Learning what a DUF3368 domain protein asks of a binder

The target is a DUF3368 domain-containing protein from an Acidobacteriota bacterium. The binder is a small protein of 93 residues, built from helices and rich in arginine and glutamate. Both the structures and the binding outcomes below come from a predictive model; nothing was measured.

Target: MKEAVVADSTCLIALERLGHLDILPALFEPIYAPREVAREFGLPLPWLHVVDLADPERVLFLSASVDAGEAEAIVLARELGLKIILDDLRARRLARRFELDVIGTLGILVRAKKQGILAHLGPLLAELEASGFHMTRELKEEALRQASE

Starting design: DLERLERRLEDLEVFLEDFLENAEEYEELIRESRLDPEVTGARIRRKRRRFRKIAAAFRELEKSPEYRRYFRSNRRIYREVRRRARRLERRLR

Predicted starting complex, target first:
Amino acid sequence: MKEAVVADSTCLIALERLGHLDILPALFEPIYAPREVAREFGLPLPWLHVVDLADPERVLFLSASVDAGEAEAIVLARELGLKIILDDLRARRLARRFELDVIGTLGILVRAKKQGILAHLGPLLAELEASGFHMTRELKEEALRQASE
Amino acid sequence: DLERLERRLEDLEVFLEDFLENAEEYEELIRESRLDPEVTGARIRRKRRRFRKIAAAFRELEKSPEYRRYFRSNRRIYREVRRRARRLERRLR
């Protein structure tokens, strides 16, 4: 059984640009997003479950620290008790303080490579970096090492 | 209901701890800028902007009676956050 996850718009946008949105439903089920994440991404996805927050007032506390989509995603992940996809360092730090299980776009790509969904990680990292996705050299090298490349 | 209030208060505690860390990071950045102003100017402006947002959010939370009750139950954290918020507000003027 695939694990459930809450998605953030950064990962959706990055994978769409790579032409690899299909990685997400190959790894996760169901995939939830709050309305702000769906709005930021802007395209309908049949496998993306857009849900309302049960307690939207919880967003107020976080919105001063992180972007609106990130704040809603963190609250939703807390409400559902699920793993969250986040890439921004500030958002990841806050999510970890809430004791959420966090995975980023690079971790998703590594997992997809390990499961045989992707043949090669290296070219995708180069393409991702060229598109403006920020990654340090150390993070890129660690991702390639975990993927045995 | 009591369960909803408890969850909000847990979130508030995490937010207040994060706020304290940001305040400490800002104060450390100010000390660093005395040693190397070229490196830290843009970082100071970004942190100042973030702190103003956080301080404003904290002032809105202080207006809520339910969050004031939480503050009374957690007096050490509350006093430290208020002390740092006041200090930062003076520096941002």

How does the starting design sit on the target? The model cannot say with any confidence, so no contact can be assigned to it yet. Each round makes one or more replacements in the working design, which is the best version so far, and asks how predicted binding changes.

True or false: with E21->D on helix 1 and A57->L on helix 2, the variant outperforms the starting design in predicted binding? The old residues have no contacts to report, since the starting pose is unsettled. True, it is predicted to do better, and it becomes the working design. A confident pose now appears. The binder's D21 forms a salt bridge with the target's R97, and its L57 rests against the target's L60 and F61. Both contacts are sensible, acid against base and greasy against greasy, but the two replacements arrive together and the credit can't be divided.

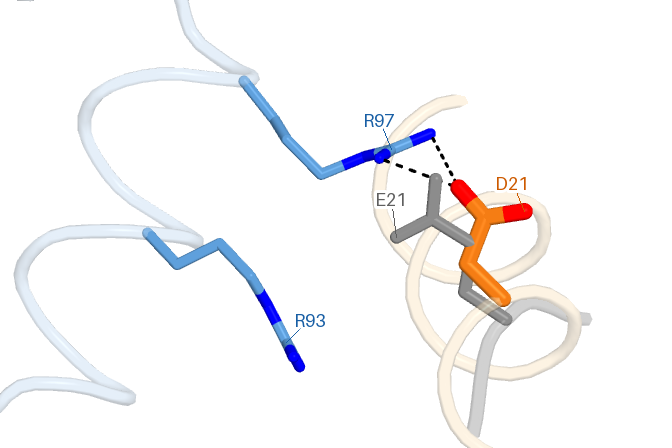
Close-up of E21->D, with the old side chain in gray, the new one in orange, and the target's R93 and R97 in blue. These views use one predicted model apiece and draw its polar contacts as dashes; the text counts only contacts that most of the models share.

Next come D11->S, D18->S and N22->S, all on helix 1. In the working design, D11 forms salt bridges with the target's R58 and R78 and lies against F61 and F98. D18 pairs with the target's R93 and R97 and also touches L94, while N22 hydrogen-bonds to R90 and R93. Are these replacements helpful or harmful to the complex? Harmful, by a wide margin in the prediction, so the working design stays. The confident pose is gone, and no new contacts can be read. Serine carries no charge to answer arginine, which probably matters somewhere in this trio, but the round can't say at which position.

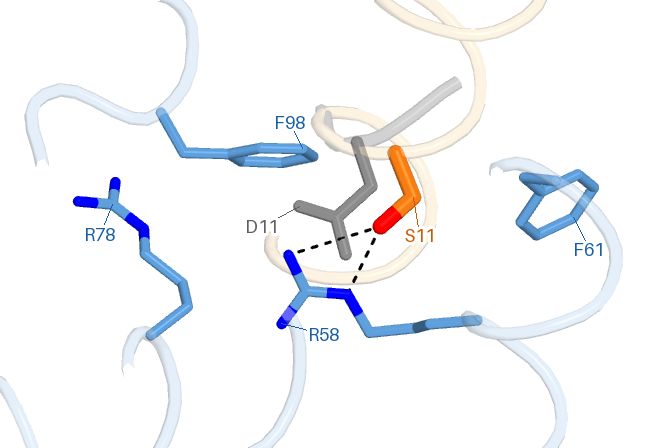
Close-up of D11->S, with the target's R58, F61, R78 and F98.

Suppose we introduce F15->L on helix 1 and L57->D on helix 2. F15 lies against the target's F61 and A64, and L57 against its L60 and F61. What happens to binding? It is predicted to decrease sharply, and the working design is kept. Again the model finds no settled pose. Aspartate puts a charge where the partners are greasy, a likely problem, though the change at F15 may contribute too.

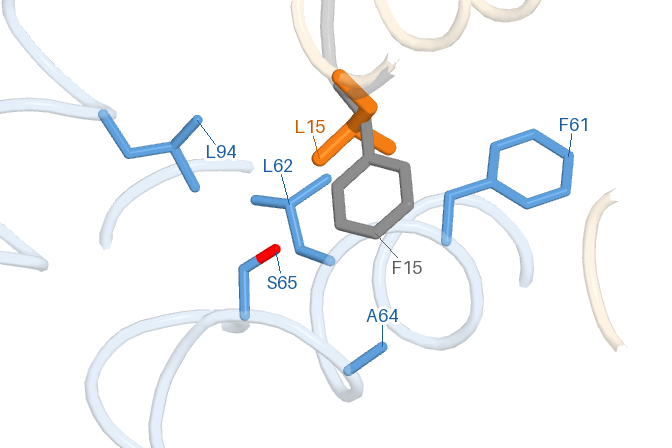
Close-up of F15->L, with the target's F61, L62, A64, S65 and L94.

Now try V14->S + F15->A + L57->R. V14 touches the target's R97 and F98, F15 its F61 and A64, and L57 its L60 and F61. After this, does the binder hold the target more or less avidly? Far less avidly, according to the model, and the working design is unchanged. The pose is lost once more. All three replacements take greasy surface away from the interface, which is a plausible cause, but their separate shares are unknown.

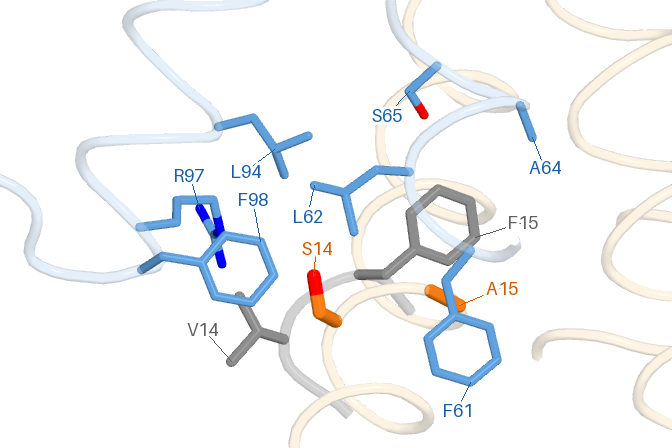
Close-up of V14->S and F15->A, laid onto the earlier design's pose, with the target's F61, L62, A64, S65, L94, R97 and F98.

Does predicted binding survive D11->S on helix 1 joined with I54->F on helix 2? D11 still holds its salt bridges to the target's R58 and R78 and its contacts with F61 and F98, while I54 only grazes A64. Yes, and it improves by a large step, so this variant becomes the working design. S11 hydrogen-bonds to the target's R58 and keeps its place against F61 and F98. F54 grazes A64 much as isoleucine did. Elsewhere, the binder's R4 now touches the target's D55 and R7 lies along R58 despite their like charges, while R8 loses F61, F15 loses A64 and D18 loses its salt bridge with R93. These mixed changes don't explain so large a gain, and the two replacements remain unseparated.

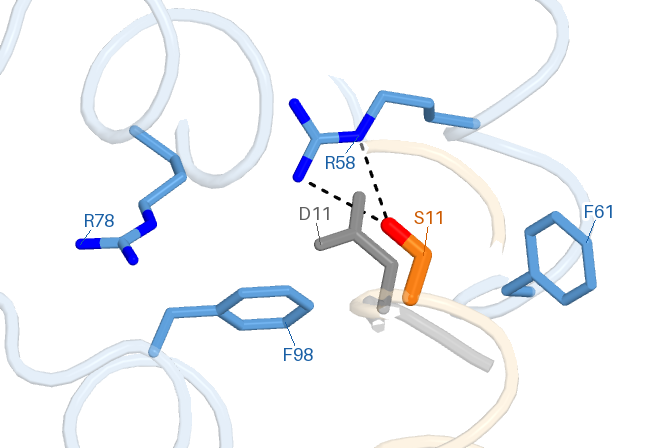
Close-up of D11->S, with the target's R58, F61, R78 and F98.

True or false: R7->L + S11->K would outperform the working design in predicted binding? R7 lies along the target's R58, positive beside positive. S11 hydrogen-bonds to that same R58 and touches F61 and F98. False, it is predicted to fall far behind, and the working design stands. No confident pose remains. Lysine at position 11 would bring a positive charge towards R58, a reasonable suspect, but R7 changed as well.

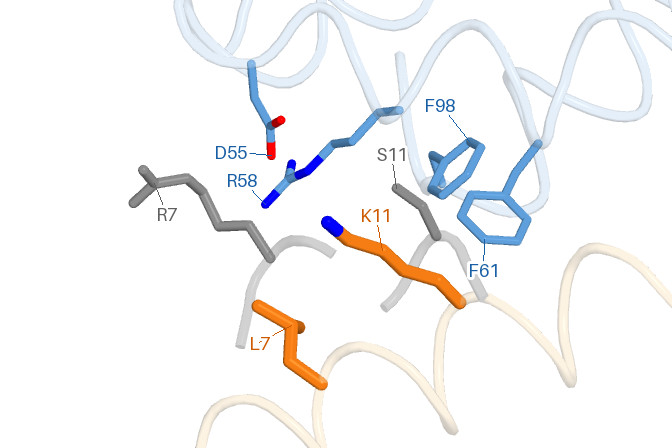
Close-up of R7->L and S11->K, with the target's D55, R58, F61 and F98.

Are R4->W and L12->G, both on helix 1, harmful or helpful? R4 lies against the target's D55, and L12 against its F61. Harmful, and strongly so in the prediction; neither is carried forward. W4 and G12 now only skim those same partners. The pose does pick up a D18 salt bridge with the target's R93, a hydrogen bond from R50 to the backbone of A64, and contact between F54 and A64, yet these don't rescue it. Glycine has no side chain with which to cover F61, which may be part of the loss.

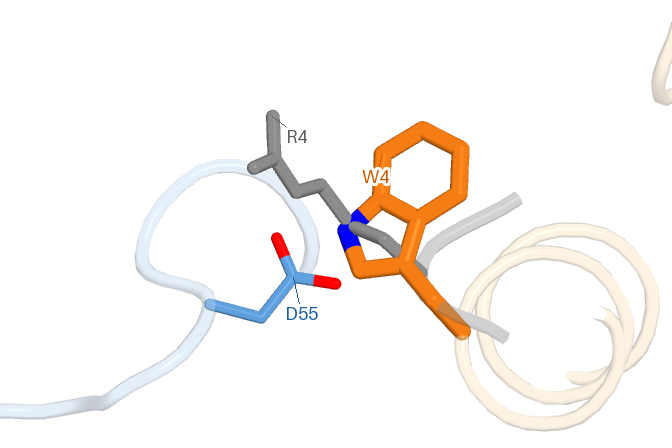
Close-up of R4->W, with the target's D55.

Consider V14->Y together with L57->A. V14 touches the target's R97 and F98, and L57 now touches L60. What happens to binding? It is expected to drop a long way, so the working design is retained. The model no longer settles on a pose. One side chain grows much bulkier and the other shrinks, so a poorer fit is likely, but the round doesn't show which change hurts.

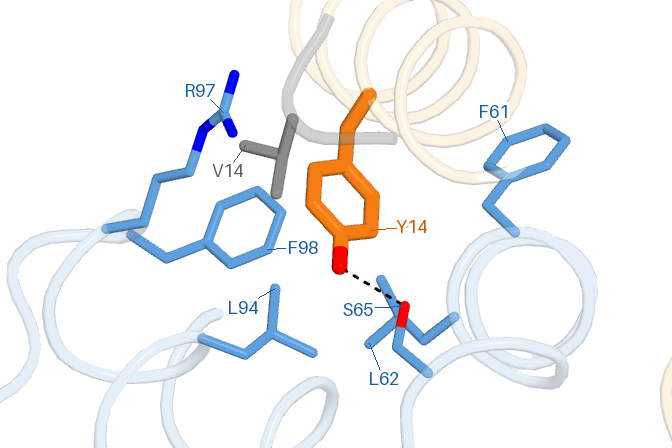
Close-up of V14->Y, with the target's F61, L62, S65, L94, R97 and F98.

R79 sits on helix 4 and has no steady contact with the target. After R79->A, does the binder hold on more or less avidly? Apparently neither; predicted binding looks about the same, and the working design is left as it was. A79 has no steady contact either, so a near-tie is what one would expect from a residue away from the interface.

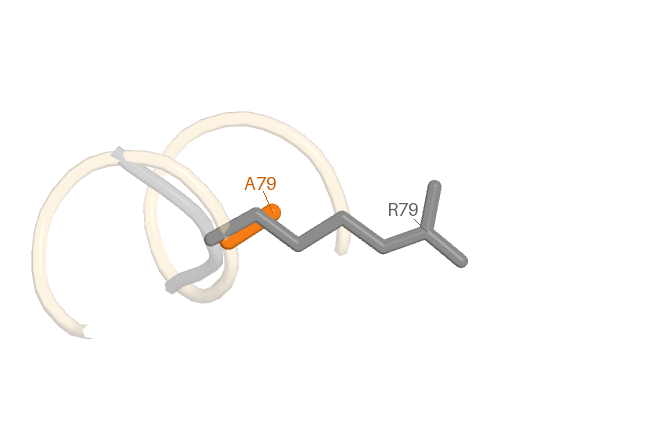
Close-up of R79->A, where no target residue is close enough to be drawn.

Does predicted binding survive R7->Y + L12->M + D21->E intact? R7 lies along the target's R58, L12 rests on F61, and D21 forms a salt bridge with R97. No, it weakens greatly, and all three are dropped. Yet Y7 still touches R58, M12 still rests on F61, and E21 forms salt bridges with both R93 and R97. The contacts listed don't explain the loss.

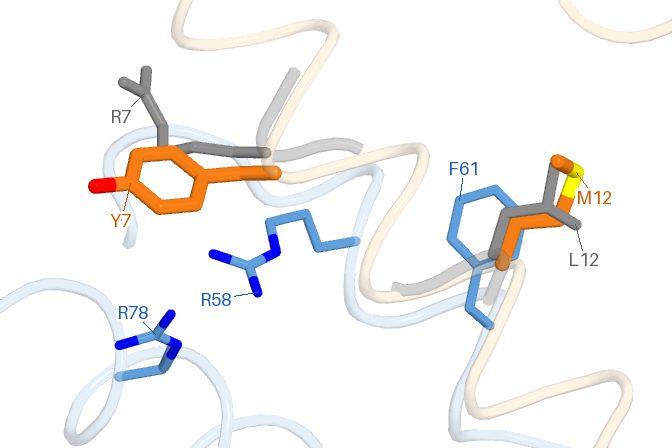
Close-up of R7->Y and L12->M, with the target's R58, F61 and R78.

Take S11->K on its own. S11 hydrogen-bonds to the target's R58 and touches F61 and F98. True or false: this variant would outperform the working design in predicted binding? False, it is predicted to do far worse, and serine stays. The pose is lost, and with a single replacement the blame falls squarely on lysine. Its positive charge probably sits badly near R58, where an uncharged serine is tolerated.

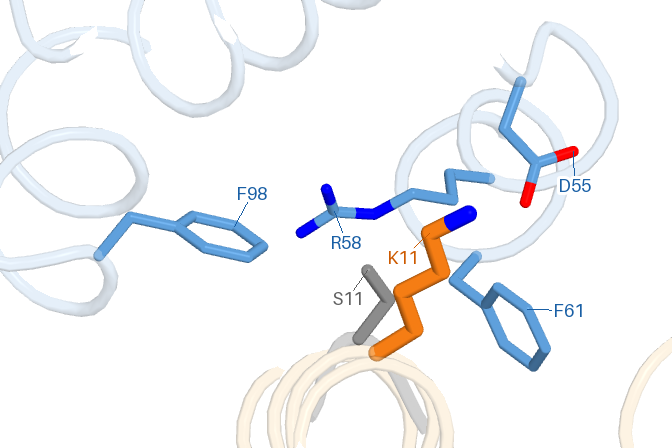
Close-up of S11->K, laid onto the earlier design's pose, with the target's D55, R58, F61 and F98.

Is R8->Q + D21->N + L57->Q harmful or helpful to the complex? R8 forms salt bridges with the target's D55 and E57, D21 pairs with R97, and L57 touches L60. Harmful, by a large predicted margin, so the working design is kept. No confident pose survives. Two charged partners become neutral and a greasy one becomes polar, so lost charge pairing is a fair guess, though not one this trio can pin to a position.

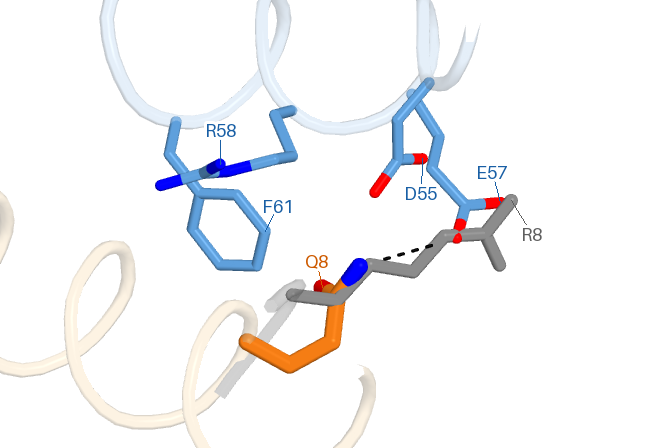
Close-up of R8->Q, with the target's D55, E57, R58 and F61.

Here is a single replacement on helix 2: L61->F. The binder's L61 rests against the target's own F61. What happens to binding? It is predicted to increase, and the variant becomes the working design. The binder's F61 keeps the contact with the target's F61, and K53 newly touches the target's S63. An aromatic ring is larger than leucine's side chain and suits an aromatic neighbor, which may be why.

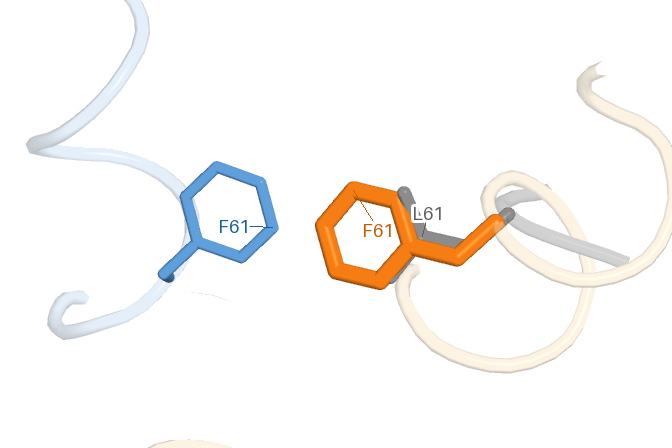
Close-up of L61->F in the binder, with the target's F61.

Now F61->Y on helix 2 and Y67->G on helix 3, both in the binder. Each old residue touches the target's F61. Does the binder then hold the target more or less avidly? Much less avidly, in the model's view, and the working design remains. The binder's Y61 still touches the target's F61 and gains a hydrogen bond to its backbone, but G67 has no steady contact. E25 gains a salt bridge with R93 and R50 gains hydrogen bonds to the backbone of A64 and S65, while D18 loses L94 and K53 loses S63. Losing the ring at position 67 is the likelier cause, but the pair isn't separated.

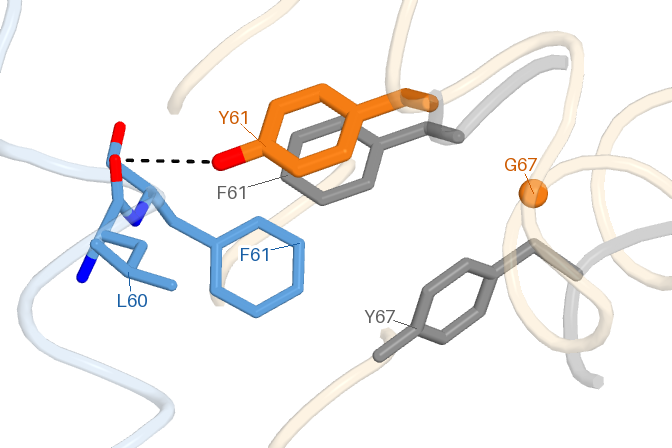
Close-up of F61->Y and Y67->G in the binder, with the target's L60 and F61.

Does predicted binding survive R4->K + R8->H on helix 1 and F51->M on helix 2? R4 touches the target's D55. R8 forms a salt bridge with D55 and lies against E57. F51 has no steady contact. Yes, and it improves, so all three are carried forward. K4 now forms a salt bridge with the target's E57, while H8 hydrogen-bonds to D55 and touches E57, R58 and F61. M51 still has no steady contact. E25 gains a salt bridge with R93 and F54 touches A64 and S65, though K53 loses S63. Basic side chains facing acidic ones make sense here, but the credit is shared.

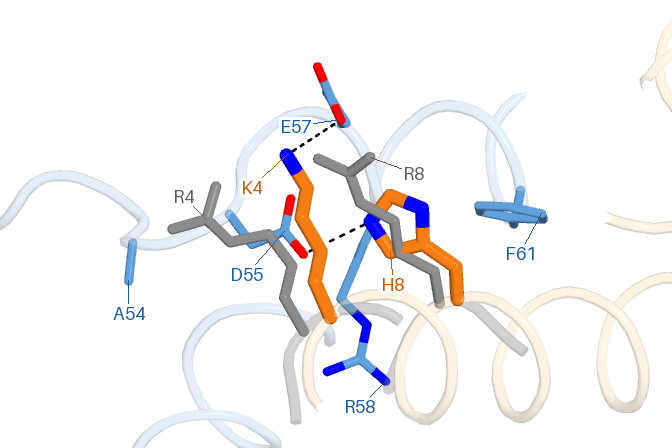
Close-up of R4->K and R8->H, with the target's A54, D55, E57, R58 and F61.

True or false: R7->L + E25->I would outperform the working design in predicted binding? R7 lies along the target's R58 despite the like charges, and E25 forms a salt bridge with R93. False, it is predicted to do worse, and neither is kept. L7 still touches R58, but I25 barely meets R93. An uncharged isoleucine can't form that salt bridge, which probably contributes.

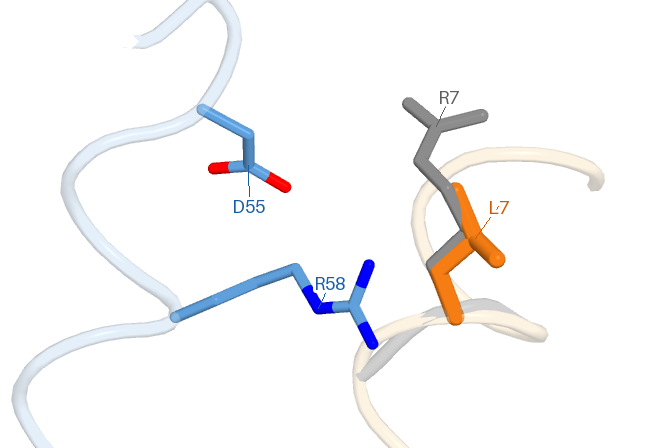
Close-up of R7->L, with the target's D55 and R58.

The best design overall is therefore the one that gained R4->K, R8->H and F51->M, on top of E21->D, A57->L, D11->S, I54->F and L61->F. It is predicted to bind far better than the starting design, and its pose is confident.

Final design: DLEKLERHLESLEVFLEDFLDNAEEYEELIRESRLDPEVTGARIRRKRRRMRKFAALFREFEKSPEYRRYFRSNRRIYREVRRRARRLERRLR

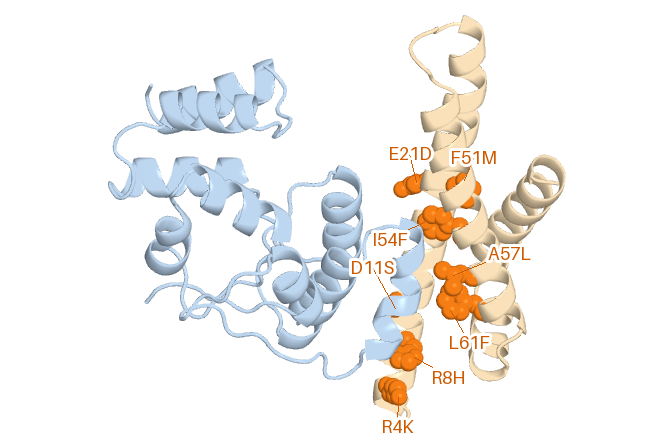
The whole final complex, with the target in pale blue, the binder in pale orange, and the side chains that differ from the start shown as orange spheres.

What does this target want from a binder? The predictions favor a first helix that answers charge with charge. In the final pose, E10 pairs with the target's R58 and R78, D18 with R93 and R97, D21 with R97, and E25 with R93. Acidic side chains suit these places, and variants that neutralized positions 18, 21 or 25 all fared worse, though always alongside other changes. At the other end of the helix, K4 and H8 face the target's acidic D55 and E57.

Position 11 favors a small polar residue. Lysine there is the clearest thing to avoid, since it failed in the predictions when tried alone. Arginine at position 7 is a puzzle: it sits beside the target's R58, yet leucine and tyrosine appeared only in variants that did worse, never alone.

The greasy part of the interface centers on the target's L60, F61 and A64. Position 61 of the binder favors phenylalanine over leucine, a result from a single replacement. Leucine at 12 and 57 and tyrosine at 67 also touch this patch, and V14 covers R97 and F98 nearby. Polar, charged or much smaller substitutes at these positions came only with predicted losses, but in combinations, so the advice to keep them is sensible rather than proven. Position 79, away from the interface, appears free to change to alanine.